The target is a bacterial VapC family toxin, the toxic half of a type II toxin-antitoxin system. The site is mostly helical, with the hydrophobic side chains of leucine, isoleucine, phenylalanine and tyrosine lying among many charged and polar ones.

Target sequence: MEDKYLIDTNVIIYYLDNRIPKQEIKKVEWIFKNSFNISTITKIEVLGWHKIKENEKKKIAQFINNAKVFYLDSSIEEKSIEIKQKNKIATPDTIIGATAILNNYIVVSRNYRDFTKIEGVRNYNPFENV

The starting binder is a nanobody: QVQLVESGGGLVQTGDSLRLSCAASGRLFIFMSPGWFRQAPGKERELVAAIFWSDDSTYYADFAKGRFTISRDNAKNMLYLRMSSLKPEDTAVYYCAAKPGLRDDYSPEEMRYWGQGTQVTVSS

Here is the predicted structure of the unmutated complex.
Amino acid sequence: MEDKYLIDTNVIIYYLDNRIPKQEIKKVEWIFKNSFNISTITKIEVLGWHKIKENEKKKIAQFINNAKVFYLDSSIEEKSIEIKQKNKIATPDTIIGATAILNNYIVVSRNYRDFTKIEGVRNYNPFENV
Amino acid sequence: QVQLVESGGGLVQTGDSLRLSCAASGRLFIFMSPGWFRQAPGKERELVAAIFWSDDSTYYADFAKGRFTISRDNAKNMLYLRMSSLKPEDTAVYYCAAKPGLRDDYSPEEMRYWGQGTQVTVSS
């Protein structure tokens, strides 16, 4: 049984900007090919990023179109509420963490977010040794 | 994993045309910025031409402008270099290379995937 992943915003941007560490690029590309799952939060953050140039929007949207997108349904909402009650964590991160827990996904993230504080969330950081 | 395999090299005469092909494997190639490089004996590897993924714009080294045309076929997972008006100084091993999409830095150090190369020899 192979692991499945939920990918956070920064990993997508760093990949497209050729900034994933050389030793991790193989695993990150495997994830994009075989387990490209994102929260609707991630979709909003990537496609809504104010530094994206107008000529890049269409291409980045084409890349994101390969992802399975998890929207906020009642089960994710209820789990997010539980996480929020137990932790001082921003709502976007609780939704991503809830999505990961309910689907048994590993969150792929660079340590900007407080996912490691959420009980039950597993994390893969491609930048851990940078 | 992206793998790149060049073909189409060979021995040709001054003034001839030649089309190099690069077959890519892997679904992620269409989200990459590819390029052609060349390396003559005793010289450093140099960029010949590139396609920038974000806007499909092309770049040509000065020696290639007007003579070489880079193109890609995403449906076939192919990159091409059509070379015309070939000169003896175009003699080199030609390499296909690629990197993830948004950056326009095509130094050899920034490329993540390389083919094994195909020899082009232009006789006088």

Residues are numbered sequentially along each chain, not by an antibody scheme. All structures and outcomes here are computed from models of the interface, not measured. Each step makes one or more swaps in the parent, the best binder so far, and is compared with it.

The first step is Leu28Lys, in CDR1, where the leucine rests against the target's Glu29. Introduced into this binder, the swap is predicted to be a large setback for binding. The variant has no reliable pose, so its contacts cannot be read. Lysine beside glutamate sounds attractive, but the target also has Lys26 and Lys33 nearby, and a compact nonpolar side chain may fit better.

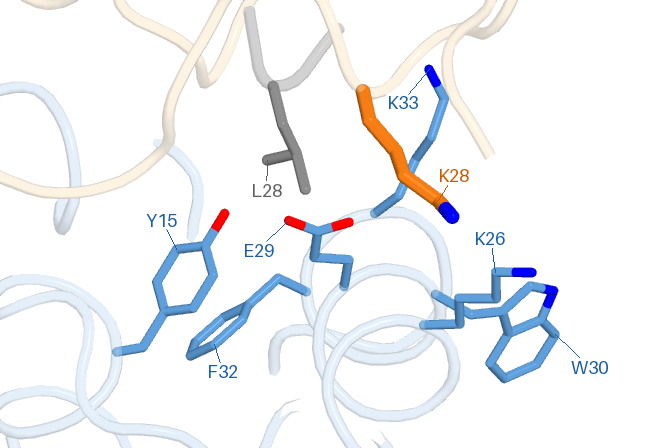
Leu28Lys near the target's Glu29, Phe32 and Lys33, with the old side chain gray, the new one orange and target residues blue. Dashes in these pictures mark polar contacts in a single prediction; the text goes by what most predictions agree on, which may be fewer bonds.

Next comes Asp56Glu in CDR2, lengthening an acid that forms a salt bridge with the target's Lys59. The swap weakens predicted binding. The bridge survives, and CDR1 even gains contacts with the target's Phe32, so the contacts do not explain the loss.

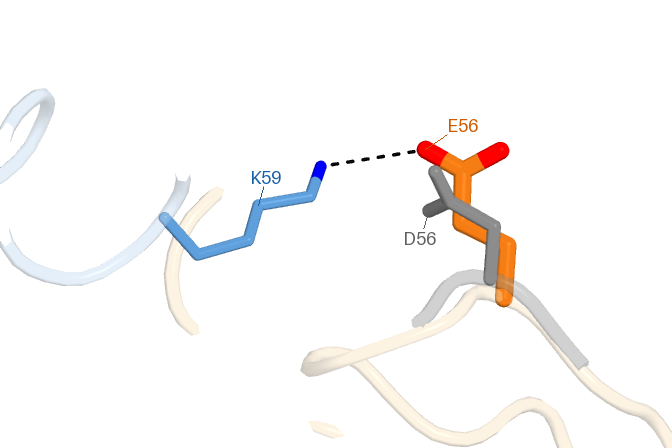
Asp56Glu beside the target's Lys59.

Leu28Thr+Phe31Ile changes two CDR1 residues: the leucine on the target's Glu29, and a ring lying against the target's Phe63 and Asn66. This variant is predicted to be a worse binder than the parent. Thr28 hydrogen-bonds to the target's Tyr15 and Glu29, while Ile31 touches its Tyr15, Leu16 and Phe63. However, the binder's Arg27 loses a hydrogen bond to the target's Lys33 backbone, and CDR2 contacts shift. The smaller side chains may reseat the loops less favorably, though neither swap can be blamed alone.

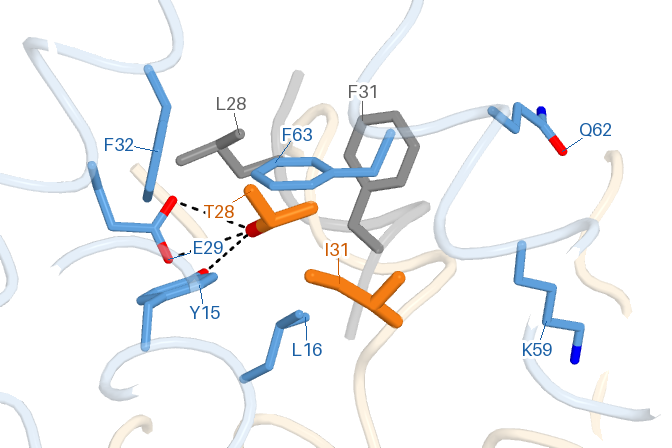
Leu28Thr+Phe31Ile near the target's Tyr15, Leu16, Glu29 and Phe63.

Ser54Asn+Pro100Phe+Glu110Tyr spans two loops. In CDR2, Ser54 only grazes the target's Asn55, Glu56 and Lys59. In CDR3, Pro100 sits against the target's Tyr15 and Asn18, and the Glu110 backbone hydrogen-bonds to that same asparagine. In the model, the variant looks like a much worse binder than the parent. No dependable pose emerges. Two new aromatic rings may crowd this patch, but the three effects cannot be separated.

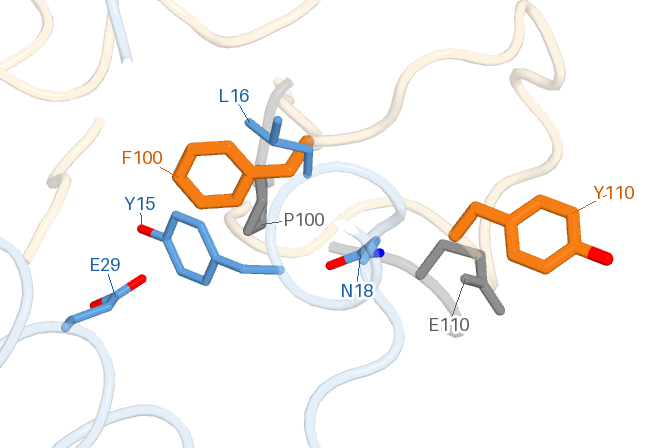
Pro100Phe+Glu110Tyr near the target's Tyr15, Leu16 and Asn18.

Ser54Thr+Asp55Ser+Pro100Leu revisits that serine and proline, and also replaces an aspartate that hydrogen-bonds to the target's Asn55. Together, these swaps are a major setback for predicted binding. The model cannot place the binder with confidence. Losing proline's rigidity or the aspartate's bond could each contribute.

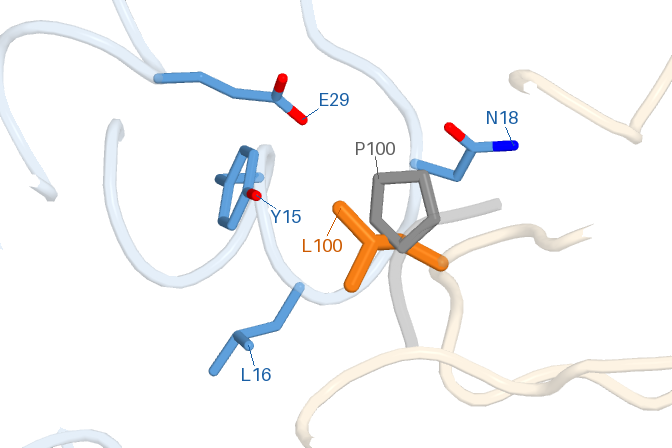
Pro100Leu near the target's Tyr15, Leu16 and Asn18.

Leu28Phe+Ser54Glu+Arg112Ser alters all three CDRs. Alongside the leucine on the target's Glu29 and the lightly touching serine, it replaces an arginine that hydrogen-bonds to the target's Asn18 and Ile20 and lies against its Lys22 and Ile25. The combination sharply weakens computed binding, leaving the pose uncertain. Serine is too short to reproduce the arginine's network, a plausible cause that this step does not isolate.

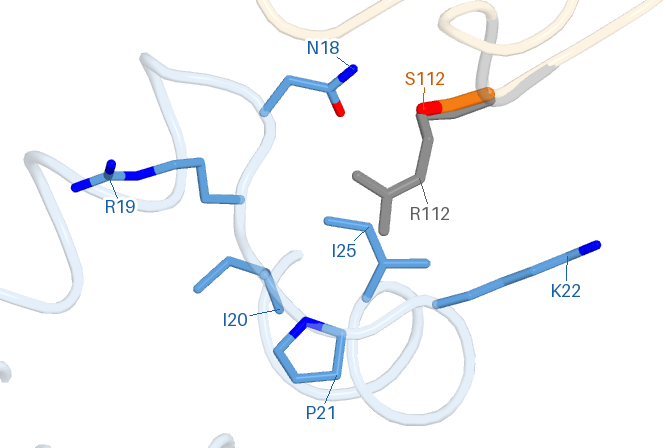
Arg112Ser, with the variant laid onto the parent's pose, near the target's Asn18, Ile20, Lys22 and Ile25.

Phe31Tyr+Ser54Ala adds a hydroxyl to the ring touching the target's Phe63 and Asn66, and removes one from the serine at the edge of the interface. The variant is predicted to bind the target better than the parent. Tyr31 stays on Phe63 and now hydrogen-bonds to Asn66, while Ala54 still makes little contact. The binder's Leu28 also reaches the target's Phe32, and the backbone of its Trp53 bonds to the target's Lys59. Tyrosine plausibly suits a spot that is partly aromatic and partly polar, but the credit belongs to the pair. This variant becomes the parent.

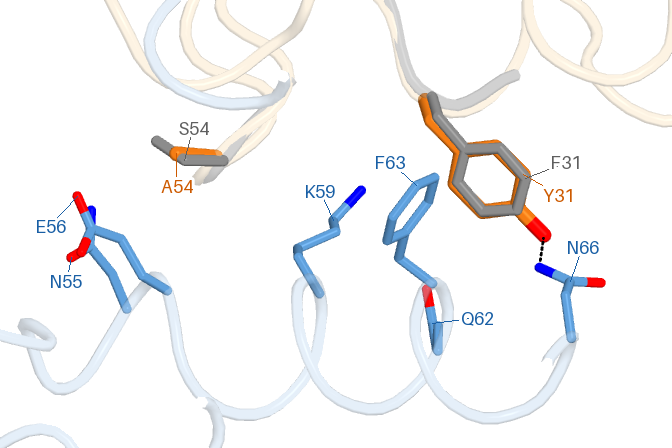
Phe31Tyr+Ser54Ala near the target's Glu56, Lys59, Phe63 and Asn66.

Leu28Met+Pro100Arg+Gly101Ala replaces the leucine now on the target's Glu29 and Phe32, the proline on its Tyr15 and Asn18, and a CDR3 glycine lightly touching its Leu16. The variant looks far worse than the parent in predicted binding. With no trustworthy pose, one can only suspect that changing proline and glycine together disturbs the loop's shape.

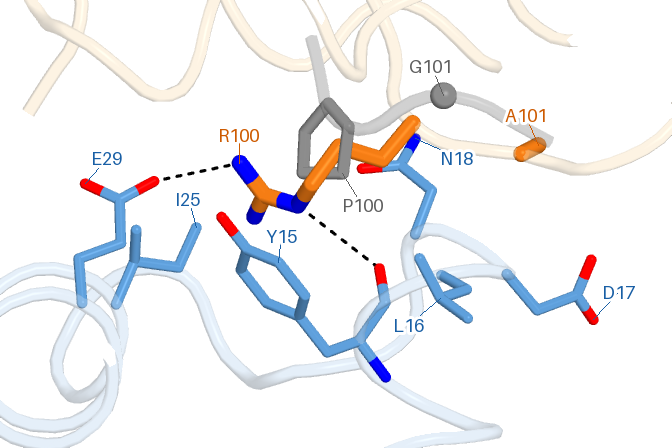
Pro100Arg+Gly101Ala near the target's Tyr15, Leu16, Asp17 and Asn18.

Phe52Tyr changes a CDR2 ring that has no consistent contact with the target. Introduced into this binder, it is a predicted improvement for binding. Tyr52 hydrogen-bonds to the target's Glu56. Since only a hydroxyl is added, that bond is the likely reason: the ring is retained and now presents a donor to a carboxylate. The swap is carried forward.

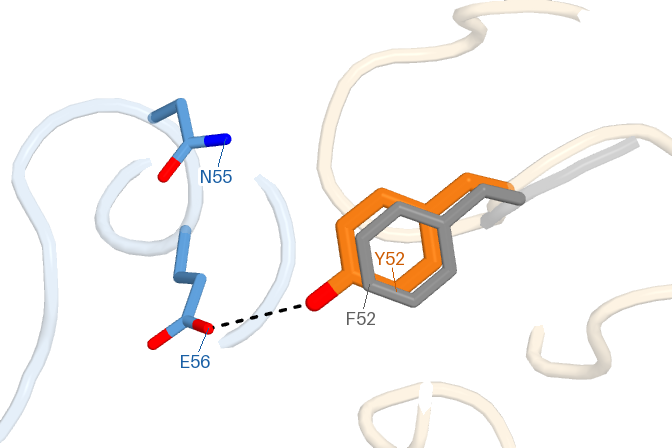
Phe52Tyr near the target's Asn55 and Glu56.

Ile30Glu puts an acid at a CDR1 position that makes no lasting contact with the target. It leaves predicted binding essentially unchanged. Glu30 finds no partner either, which probably explains the indifference, although the binder's Arg112 slips off the target's Ile25. The parent keeps its isoleucine.

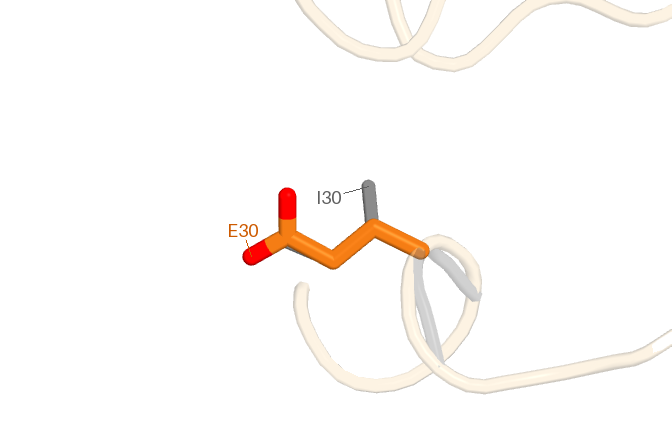
Ile30Glu, with no target residue close enough to be drawn.

Asp56Leu puts a nonpolar side chain in place of the acid paired with the target's Lys59. The variant is modelled as a worse binder than the parent. Leu56 makes no stable contact, and the backbone bond from the binder's Trp53 to that lysine disappears too. Losing the charge pair probably matters, but glutamate kept it and also fell short, so aspartate's size may count as well.

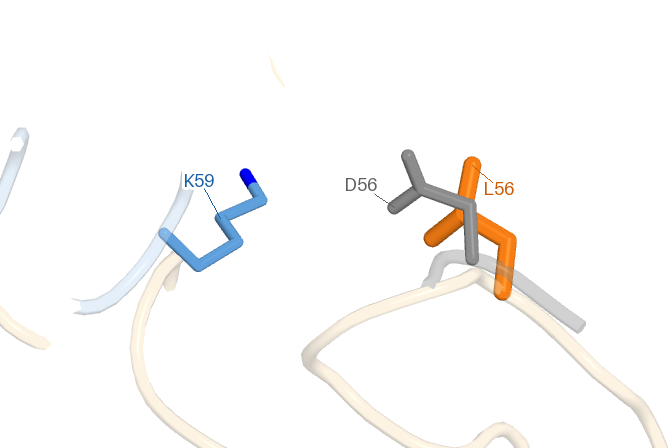
Asp56Leu beside the target's Lys59.

Leu102Thr changes a CDR3 residue that bonds backbone to backbone with the target's Leu16 and nestles against its Leu16, Glu56 and Ile60. By prediction, the variant looks like a weaker binder than the parent. Thr102 keeps the backbone bond and adds another hydrogen bond to Leu16, but no longer reaches Ile60. The binder's Asp56 also loses its salt bridge, and its Pro100 leaves Leu16. An extra polar bond apparently cannot repay the lost hydrophobic contact.

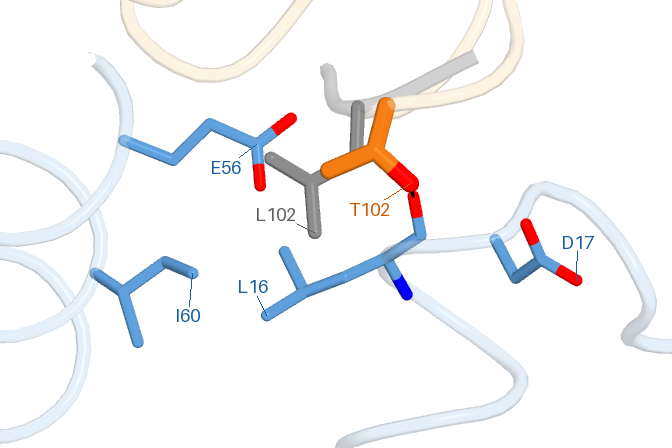
Leu102Thr among the target's Leu16, Glu56 and Ile60.

Pro100Ser replaces only the proline, which in this parent touches the target's Tyr15, Leu16, Asn18 and Ile25. The swap is a setback for predicted binding. Ser100 hydrogen-bonds to the target's Tyr15 backbone and, through its own backbone, to Asn18. Yet it gives up packing against Tyr15 and Ile25, and the binder's Arg112 also leaves Ile25. Proline's compact, rigid ring seems to be what fits, consistent with the poor results of the combinations that put larger residues here.

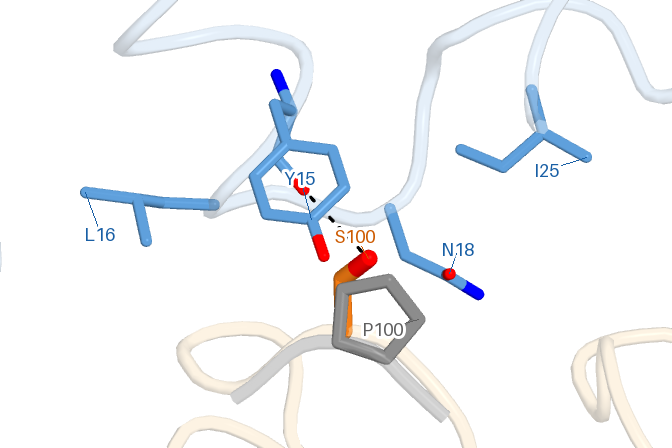
Pro100Ser among the target's Tyr15, Leu16, Asn18 and Ile25.

Ile30Glu+Trp53Phe+Asp104Glu changes one residue in each CDR. Ile30 and Asp104 have no regular partners, while Trp53 lies against the target's Leu16 and Lys59 and bonds to the latter through its backbone. The combination strengthens predicted binding. Glu30 now forms a salt bridge with the target's Lys59, and Glu104 forms one with its Lys53. Phe53 retains only the packing on Lys59, and the binder's Asp56 loses its bridge to that lysine. Since Ile30Glu was neutral alone, it either needs its companions or they supply the gain. Perhaps the smaller ring lets the lysine change partners, while the longer acid at 104 extends the interface. All three swaps enter the parent.

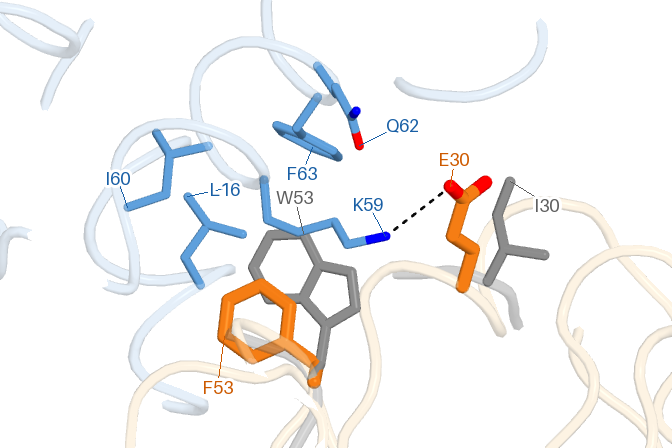
Trp53Phe+Ile30Glu near the target's Leu16, Lys59 and Phe63.

Lys99Arg+Leu102Ile+Tyr113Ala lies entirely in CDR3. Lys99 touches the target's Asn18, Leu102 sits on its Leu16 and Glu56, and Tyr113 both packs against and hydrogen-bonds to its Glu29. The variant is expected to bind the target less well than the parent. Arg99 and Ile102 preserve their predecessors' contacts, and Ile102 adds the target's Trp49, but Ala113 loses Glu29 altogether. The binder's Arg112 also loses a bond to the target's Asn18 backbone and comes close to the like charge of its Lys22. Removing the tyrosine is a plausible cause, though it is not tested alone.

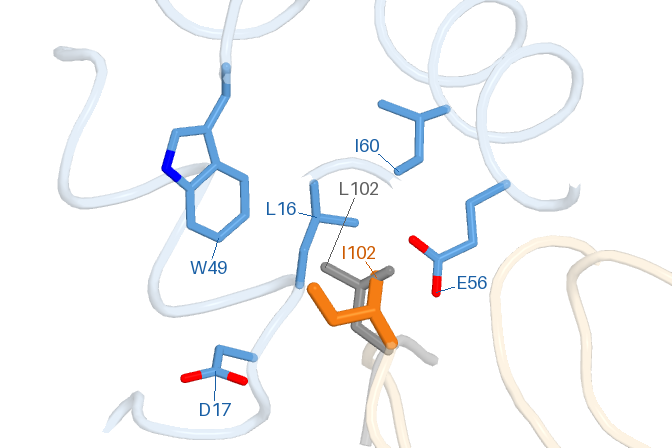
Leu102Ile among the target's Leu16, Trp49, Glu56 and Ile60.

The best design overall carries Ile30Glu+Phe31Tyr+Phe52Tyr+Trp53Phe+Ser54Ala+Asp104Glu. It is predicted to bind far better than the starting nanobody, and its modelled interface is a confident one.

Final sequence: QVQLVESGGGLVQTGDSLRLSCAASGRLFEYMSPGWFRQAPGKERELVAAIYFADDSTYYADFAKGRFTISRDNAKNMLYLRMSSLKPEDTAVYYCAAKPGLREDYSPEEMRYWGQGTQVTVSS

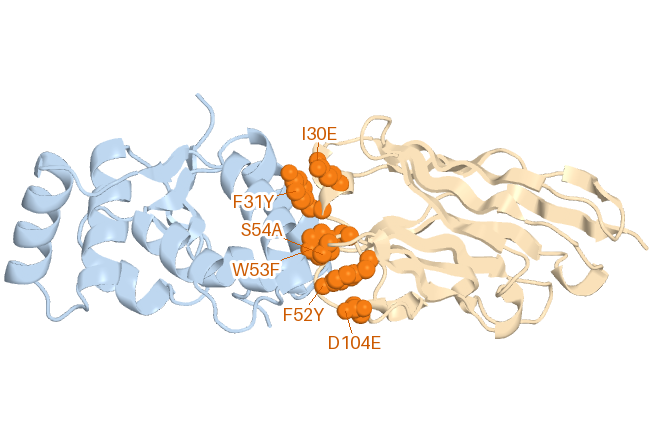
The whole final complex, with the target pale blue, the binder pale orange and the side chains that differ from the start as orange spheres.

Against this target, the predictions favor a CDR3 that keeps its fit to the target's stretch from Tyr15 to Ile25. That means binder Pro100 and Leu102 for nonpolar packing, Gly101 and Leu102 for backbone bonds to the target's Leu16, and Arg112 for hydrogen bonds to its Asn18 and Ile20. Around this core, they favor leucine at binder position 28 and tyrosines at 31, 52 and 113, whose hydroxyls can reach the target's Asn66, Glu56 and Glu29, respectively. Of these tyrosines, only Tyr52 is tested by itself. Glutamates at binder positions 30 and 104 meet the target's Lys59 and Lys53, favored as a set with Phe53, while aspartate remains the preferred residue tried at 56.

The predictions argue against lysine at binder position 28, glutamate or leucine at 56, and trading the packing at 100 or 102 for small polar side chains, even when those add hydrogen bonds. Bulky residues at 100 and truncation of Arg112 or Tyr113 also warrant caution, though that evidence comes only from combined swaps.